A methionine in one of the target's helices lay among a cluster of valines, forming an oily patch with arginines at its edges. The target was a cell wall-binding protein from Gammaproteobacteria, and the binder was an antibody Fv, ranked through a series of variants. Every structure and outcome here came from computation, and none was measured in the lab.

Target sequence: MKTYAFATLIASIFLLSGCTGEPSEQDIYTAMNKVVEQTNAIVKSIAGKDVPKDALRELKSVKKHDCVKVSDKSYKCNVTAIVDNEKRTAAVTLVKTDDGWQVVDK

Starting design: VH: QVQLQQSGPRLVRPSQTLSLTCAISGDSISSSQSAWNWIRQSPSRGLEWLGYTYFFLFPENDYAVSVKSRITVNPDTSRNQFTLQLNSVTPEDTALYYCARWDPASGIDYWGQGTLVTVSS VL: QSALTQPASVSGSPGQSITISCTGTSSDVVYLKTVSWYQQHPDKAPKVLLYYVSHRPSGVSSRFSGSKSGNTASLTISGLQAEDQADYHCSSLDKNGRTVFGGGTKLTVL

The predicted pose of the binder on its target:
């Protein structure tokens, strides 16, 4: 039972690691929050450290529902996000790049 | 250089639909940074914001309450342009119409050339 | 909703400083922290002078400055020049993120 039990455990671990190729919920959050932070960085660079808090955008959370493959490295995912303290359900399209997942084509 | 080029009819009859197009060069309508606006100007009302299309995290549109029941702003990402449709126009819709980019780094910084639309029989 | 109130006209002589006010009815309706100012010469599209109350875009003269106190934002033009004769518009966001404009102010340089 020694060799087969070990191989079965390894196969189970691989299946649990998400071999689907689609972005995880954390991947979606990271990609979307990069857009938010890039926008905010522009505002901060112009207005300085006294920028009004209400002039900055905020992504509090993302809930992943489902993703559909669009092309080889691209997925369209339905999400519920809290943006600027408002709950929104919509689709976002993400592309896998060498630098991680990126939000594209809206 | 960002440029906004407007096109569309200058005379529209009452009860018809006003349709204008704004073609964008030097930027992308699907940019997550910028909102794309329609604004009109008349002697009696001054500058009046009508609505936008915006691709921040999600495609979104919003419209001024005064025209919300009659207006649509449609993006066309394949042509890098956006349109204004204003239904059921009256002579009070006679105005100089602008498309304009809003950007977080500079406010409403690029404006189209303006289109004077007359609503008249 | 009441938007932003500007004086219909102001005037000044070359070299003087003038101030154009932009008053909101309530901070619950119009968000003055995002106030912007636009200059418009006859037959031209508006041009941004200031945004976020006091920030000048590249290429805008330091003679243009902005401030806010209470429900009133102000555009100050120092060292008034003939080419400053134009219409001036304030704008800001309401609580729903919609753009609102003031009625505009005609500046005459005497």
């Amino acid at each position: 039972m020694k060799t087969y039990a070990f191989a079965t455990l390894i196969a189970s671990i691989f299946l649990l690691s998400g071999c689907t190729g689609e972005p995880s919920e954390q991947d979606i959050y990271t990609a979307m929050n990069k857009v938010v932070e890039q926008t905010n960085a522009i505002v901060k660079s112009i207005a300085g450290k006294d920028v009004p808090k209400d002039a900055l955008r905020e992504l509090k959370s993302v809930k992943k529902h489902d993703c559909v493959k669009v092309s080889d490295k691209s997925y369209k995912c339905n999400v519920t996000a809290i943006v600027d303290n408002e709950k929104r359900t919509a689709a976002v399209t993400l592309v896998k790049t060498d630098d991680g997942w990126q939000v594209v084509d809206k | 250089q960002v440029q906004l080029q407007q096109s569309g009819p200058r005379l529209v009859r009452p009860s018809q639909t006003l349709s204008l197009t704004c073609a964008i060069s030097g930027d992308s309508i699907s940019s997550s940074q910028s909102a794309w606006n329609w604004i009109r100007q008349s002697p009696s009302r001054g500058l009046e914001w009508l609505g936008y299309t915006y691709f921040f995290l999600f495609p979104e549109n919003d419209y001024a309450v005064s025209v919300k029941s009659r207006i649509t702003v449609n993006p066309d990402t394949s042509r890098n342009q956006f349109t204004l449709q204003l239904n059921s126009v009256t002579p009070e819709d006679t105005a100089l119409y602008y498309c304009a980019r809003w950007d977080p780094a500079s406010g409403i910084d690029y404006w189209g050339q303006g289109t004077l639309v007359t609503v008249s029989s | 909703q009441s938007a932003l109130t500007q004086p219909a006209s102001v005037s000044g002589s070359p070299g003087q400083s003038i101030t154009i006010s932009c008053t909101g009815t309530s901070s619950d309706v119009v968000y003055l922290k995002t106030v912007s100012w636009y200059q418009q010469h006859p037959d031209k599209a508006p041009k941004v002078l200031l945004y976020y109350v006091s920030h000048r875009p590249s290429g805008v003269s330091s003679r243009f400055s902005g401030s806010k106190s209470g429900n009133t934002a102000s555009l100050t033009i120092s060292g008034l020049q003939a080419e400053d004769q134009a219409d001036y518009h304030c704008s800001s966001l309401d609580k729903n993120g919609r753009t609102v404009f003031g009625g505009g102010t005609k500046l005459t340089v005497l």

Residues were numbered sequentially along each chain. In the starting model, VH Phe56, Leu57 and Phe58 of CDR-H2 covered the patch around target Met32, while VH Glu60 formed a salt bridge with target Arg88. VL met the far end of the helix, around target Ile46, and the loop beyond it. This design began as the running best.

The first design changed VH Gln33 to Phe, VH Leu57 to Ile and VL His55 to Trp, and it ranked lower. The leucine had nestled against target Met32, Val35, Val36 and Val83, the histidine had hydrogen-bonded to the backbone of target Ile46, and the glutamine had grazed target Ile42. The new complex could not be modelled reliably, so no single change could be blamed.

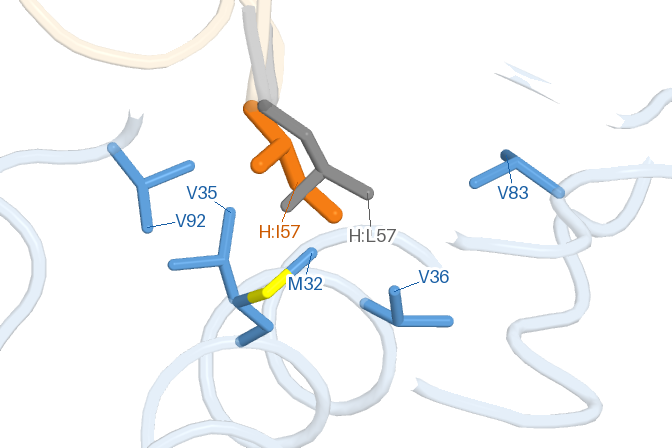
VH Leu57 to Ile, with the old side chain in gray, the new one in orange, and target Met32, Val35, Val36, Val83 and Val92 in blue. Each close-up shows one of several predicted models, with close polar atoms joined by dashes; the text follows the consensus of the predictions, so the two can differ.

Changing VL Tyr31 to His, VL His55 to Lys and VL Arg98 to Lys left predicted binding about the same. VL His31 kept the hydrogen bond to target Asp54, and VL Lys55 kept the one to the backbone of target Ile46, suggesting that other polar side chains could do these jobs. VL position 98 had no lasting contact either way.

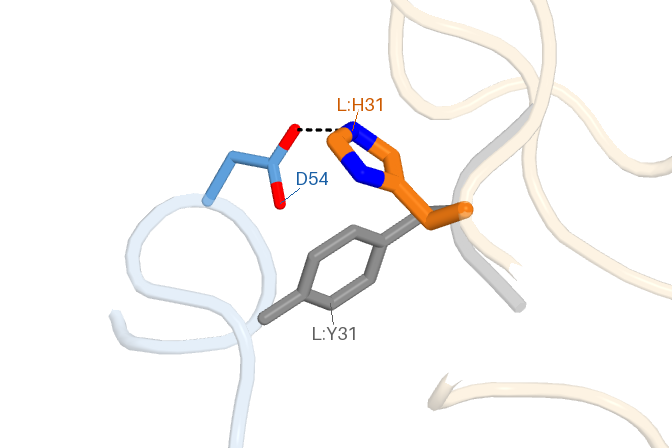
VL Tyr31 to His beside target Asp54, with the old binder overlaid on the new pose.

VH Phe55 to Tyr, in CDR-H2, made no real difference to the ranking. Neither ring touched the target consistently, so the added hydroxyl apparently had little to do. Some VL packing against target Asp54 and Val43 slipped away without evident cost.

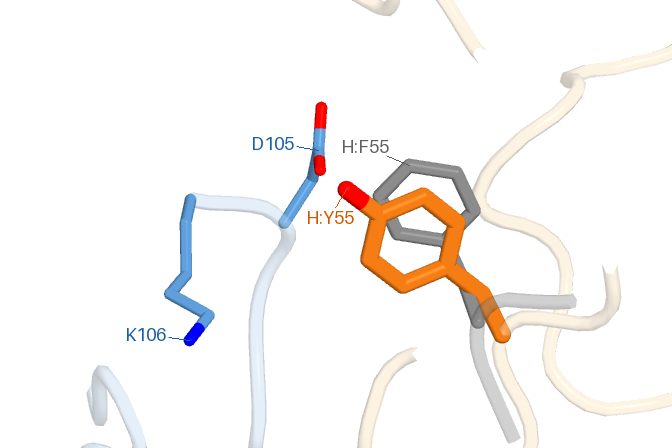
VH Phe55 to Tyr, shown with target Asp105 and Lys106.

A design combining VH Ser32 to Met with VH Phe56 to Tyr was predicted to bind worse. The methionine reached target Val35, Val103 and Val104, where serine had only skimmed the helix. Tyrosine kept the phenylalanine's contacts with target Val35, Val36, Thr39 and Arg57, but its CDR-H2 neighbours lost target Val83 and Val79. A hydroxyl in this oily spot may have unsettled the loop, though the methionine could also have been responsible.

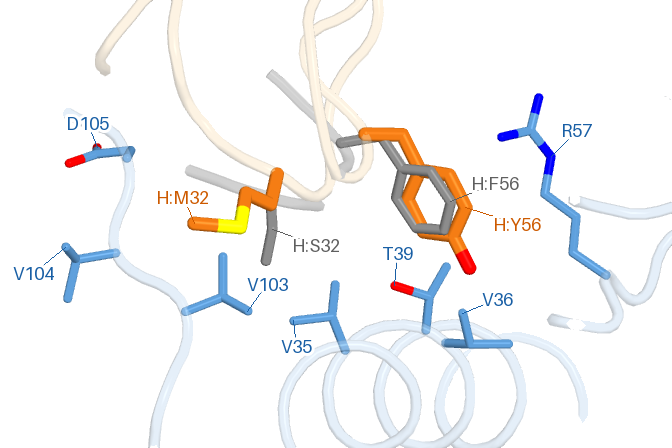
VH Phe56 to Tyr and VH Ser32 to Met among target Val35, Val36, Thr39, Arg57, Val103 and Val104.

With VH Tyr54 to Trp and VL His55 to Lys, the design ranked about level with the running best. Either VH ring merely brushed target Arg57. The lysine still lay against target Ile46 but lacked the backbone hydrogen bond, hinting that this bond was dispensable.

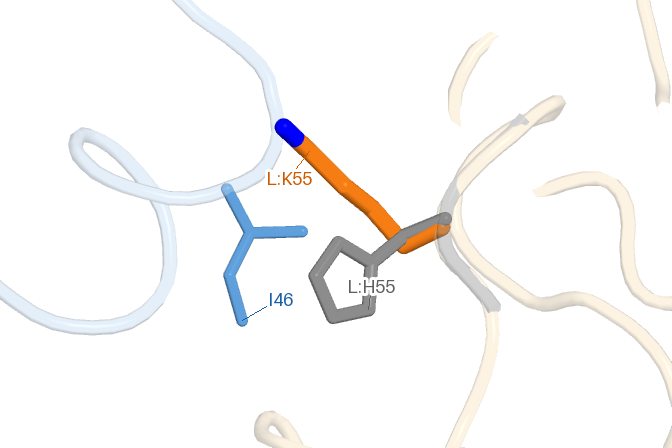
VL His55 to Lys beside target Ile46, with the old binder overlaid on the new pose.

On its own, VH Leu57 to Phe was expected to reduce affinity. Leucine had fitted between target Met32 and the surrounding valines, whereas phenylalanine gave no dependable bound structure. Both are hydrophobic, so the likely problem was shape: a broad, rigid ring in a space suited to a smaller side chain.

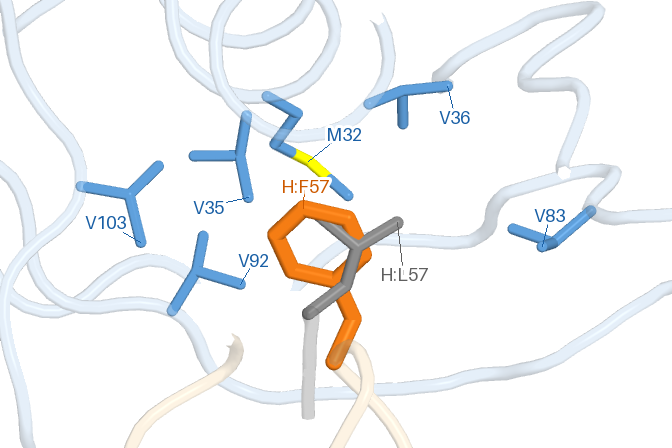
VH Leu57 to Phe amid target Met32, Val35, Val36 and Val83.

Changing VH Phe56 to Asp made predicted binding weaker. The ring had rested on target Val35, Val36, Thr39 and Arg57, and without it the binder's placement became uncertain. A carboxylate is costly to strip of water and covers little hydrophobic surface, which probably outweighed any attraction to the nearby arginine.

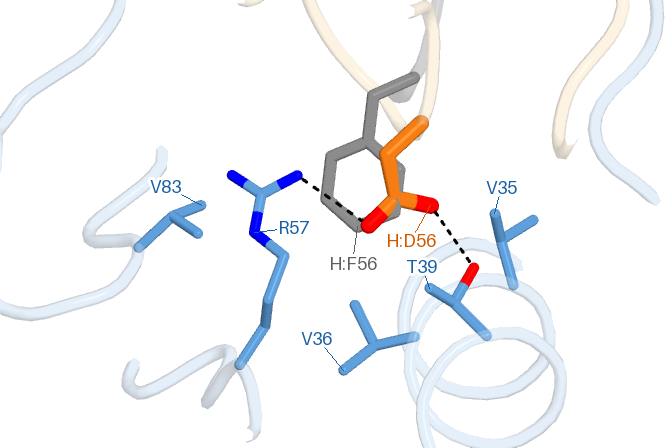
VH Phe56 to Asp with target Val35, Val36, Thr39 and Arg57.

Together, VH Leu57 to Asn and VH Phe58 to Ile ranked far lower. The phenylalanine had spanned target Met32, Val79, Ala81, Arg88, Ala90 and Val92, adjoining the leucine's patch. No trustworthy complex emerged, plausibly because making one side chain polar and its neighbour smaller removed too much hydrophobic cover.

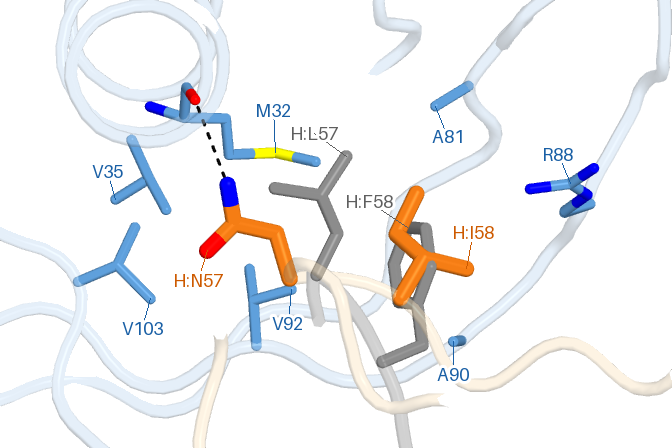
VH Leu57 to Asn and VH Phe58 to Ile near target Met32, Val35, Arg88, Ala90 and Val92.

The next design carried VH Ser32 to Glu, VH Tyr54 to His and VL Tyr31 to His, a set expected to hurt. Both VH residues had been marginal to the interface, and histidine at VL position 31 had earlier preserved the bond to target Asp54. With no reliable new structure, the contacts did not explain the drop.

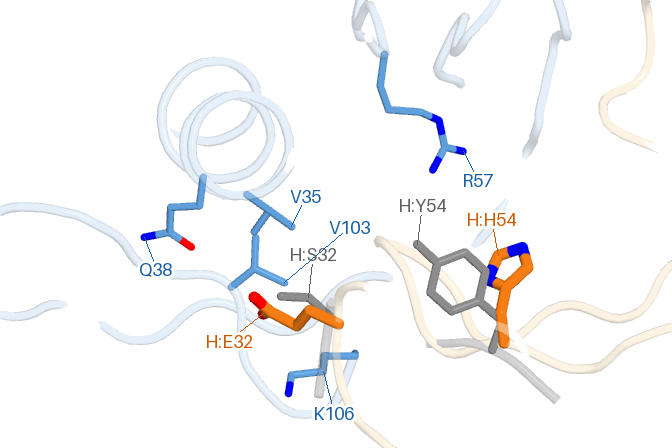
VH Ser32 to Glu and VH Tyr54 to His, with target Val35, Gln38, Arg57, Val103 and Lys106.

For VH Phe56 to Arg, VH Phe58 to Ile and VL Tyr31 to Phe, predicted binding was far weaker. Both VH rings on the oily patch were gone, a positive charge replaced one beside target Arg57, and the VL partner of target Asp54 lost its hydroxyl. Any of these could have contributed, and the binder found no convincing position.

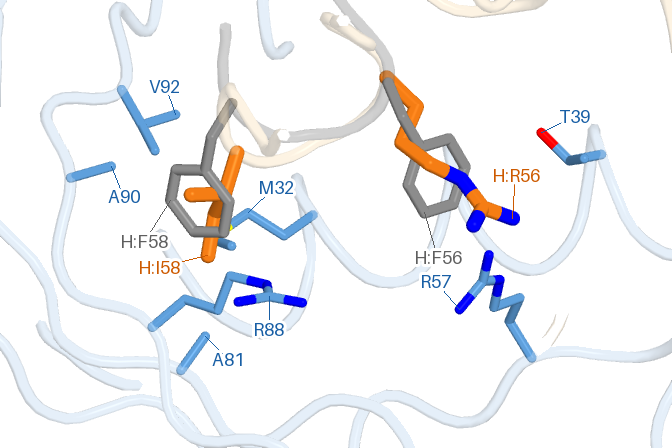
VH Phe56 to Arg and VH Phe58 to Ile, with target Met32, Thr39, Arg57 and Arg88.

Pairing VH Phe56 to Tyr with VL Tyr52 to Ile gave a design predicted to bind worse. The VL tyrosine, in CDR-L2, had leaned on target Val43, and the new arrangement was too uncertain to read. Suspicion again fell on a hydroxyl at VH position 56, although that change was never tested alone.

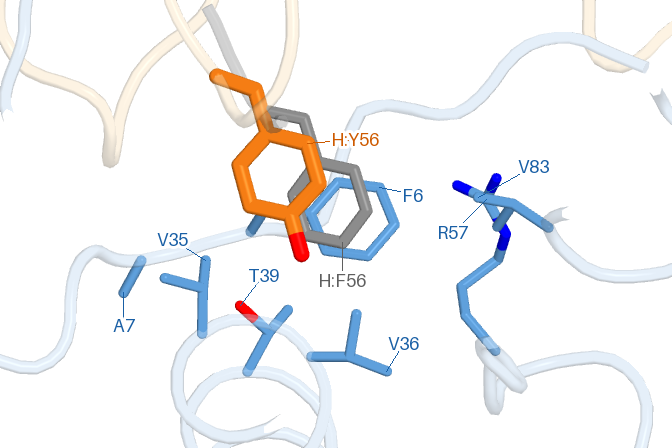
VH Phe56 to Tyr, shown with target Val35, Val36, Thr39, Arg57 and Val83.

Within CDR-H2, changing VH Phe56 to Tyr, VH Leu57 to Val and VH Pro59 to Gln was expected to reduce affinity. No clear binding mode remained. Valine may have been too short to fill the leucine's place at target Met32, while the proline, though it had no regular target contact, may have shaped the loop. The starting design was still the running best.

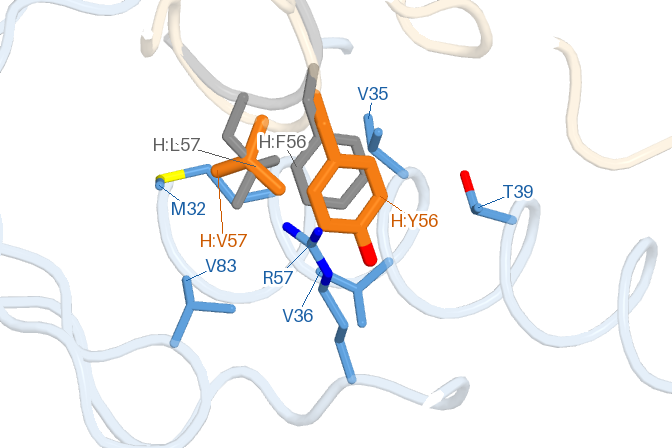
VH Phe56 to Tyr and VH Leu57 to Val near target Met32, Val35, Val36 and Val83.

VH Ala105 to Phe, in CDR-H3, ranked higher and became the running best. Alanine had scarcely reached target Ile42 and Ile46, but the ring settled against Ile42, as did neighbouring VH Pro104. VH Ser30 also gained a hydrogen bond to target Asp105. Covering a hydrophobic side chain on the helix probably helped offset the VL packing lost at target Val43, Ile46 and Asp54.

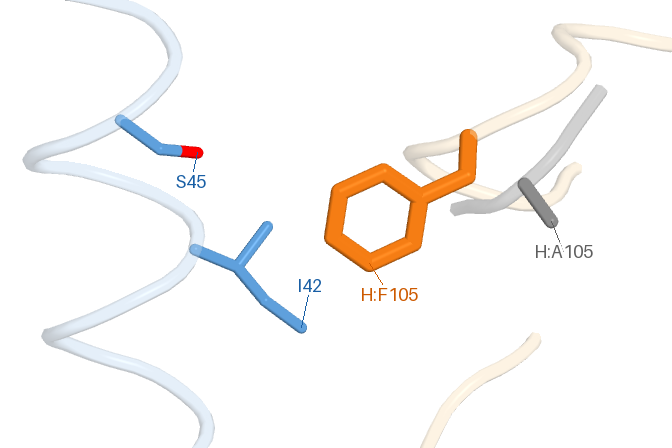
VH Ala105 to Phe beside target Ile42 and Ser45, with the old binder overlaid on the new pose.

Added to that design, VH Pro104 to Val, VL Lys33 to Phe and VL Gly97 to Arg made predicted binding far stronger, and all three were carried forward. The valine kept proline's contact with target Ile42. In CDR-L1, lysine had hydrogen-bonded to the backbone of target Ala47, whereas phenylalanine tucked among target Val43, Ala47, Val51, Pro52 and Ala55, a nonpolar setting well matched to a ring.

In CDR-L3, glycine had made no stable contact. The arginine hydrogen-bonded to the backbone of target Ala55 and lay against target Arg57, despite their like charges. VL Tyr31 also regained its packing on target Asp54. A fuller grip on this target loop was a plausible reason for the gain, but the changes' separate shares were unknown.

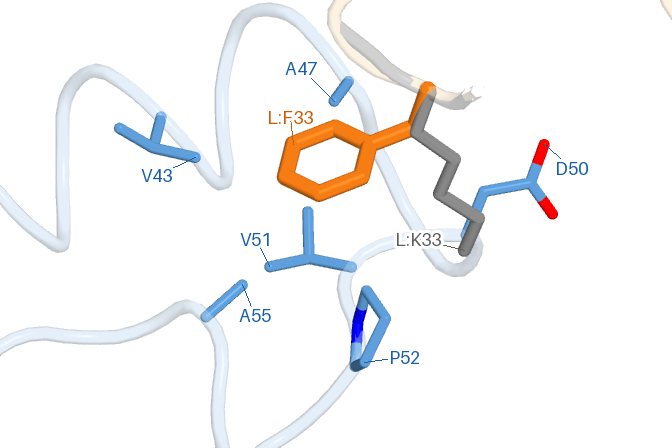
VL Lys33 to Phe among target Val43, Ala47, Val51, Pro52 and Ala55, with the old binder overlaid on the new pose.

Next came VH Phe58 to Tyr with VH Pro59 to Trp, which were expected to enhance affinity and joined the running best. Tyrosine retained only target Arg88 and Ala90 from the phenylalanine's broad footprint, while the tryptophan's backbone hydrogen-bonded to target Arg88. Elsewhere, VH Gln33 met target Ile42, VH Phe55 met target Val104, and VH Ser30 recovered the bond to target Asp105 lost in the previous design. Replacing proline frees a backbone NH and may have let the loop reseat, though neither change was tried separately.

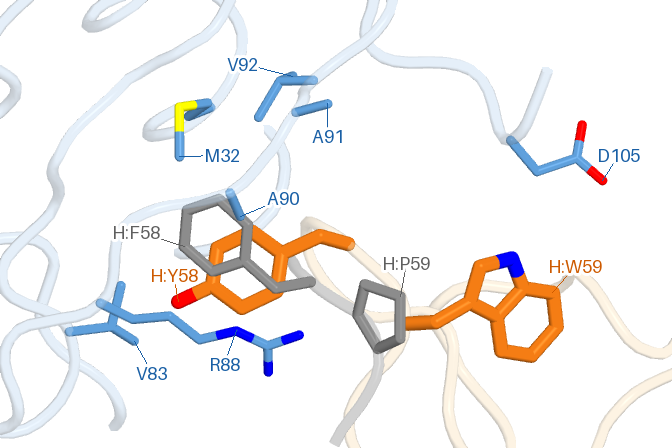
VH Phe58 to Tyr and VH Pro59 to Trp, with target Met32, Arg88, Ala90 and Val92.

VL Lys95 to His left predicted affinity essentially unchanged and was not kept. This CDR-L3 lysine had formed a salt bridge with target Asp54, which histidine hardly reached. Salt bridges open to water often contribute little, and that may have been the case here.

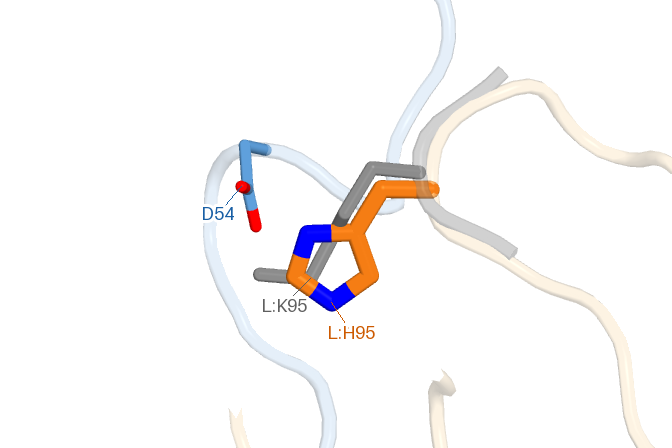
VL Lys95 to His beside target Asp54.

The best design overall therefore carried VH Tyr58, Trp59, Val104 and Phe105 with VL Phe33 and Arg97. It was predicted to bind far better than the start, and its interface was modelled with confidence.

Final design: VH: QVQLQQSGPRLVRPSQTLSLTCAISGDSISSSQSAWNWIRQSPSRGLEWLGYTYFFLYWENDYAVSVKSRITVNPDTSRNQFTLQLNSVTPEDTALYYCARWDVFSGIDYWGQGTLVTVSS VL: QSALTQPASVSGSPGQSITISCTGTSSDVVYLFTVSWYQQHPDKAPKVLLYYVSHRPSGVSSRFSGSKSGNTASLTISGLQAEDQADYHCSSLDKNRRTVFGGGTKLTVL

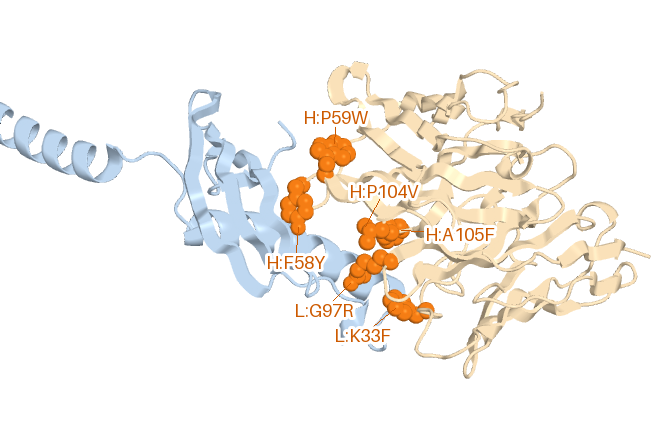
The whole final complex, with the target in pale blue, the binder in pale orange and the side chains that differ from the start as orange spheres.

The predictions favored a binder that covered the target's hydrophobic surfaces with well-fitted side chains. At the core, that meant phenylalanine at VH 56 and leucine at VH 57, over target Met32, Val35 and Val36, with an aromatic ring at VH 58 against target Arg88 and Ala90. Further along, they favored a large nonpolar side chain at VH 105 for target Ile42 and Ile46. As parts of combined changes, they also favored a ring at VL 33 near target Pro52, an arginine at VL 97 bonding to the target loop's backbone, and a tryptophan at VH 59 whose backbone reached target Arg88.

Polar contacts at VL 31, 55 and 95 tolerated the polar substitutes tried in otherwise neutral designs. What the predictions argued against was charge at VH 56 and extra bulk at VH 57. Every design that replaced either of those residues, even conservatively, ranked lower, and both that traded the ring at VH 58 for isoleucine alongside other changes ranked far lower.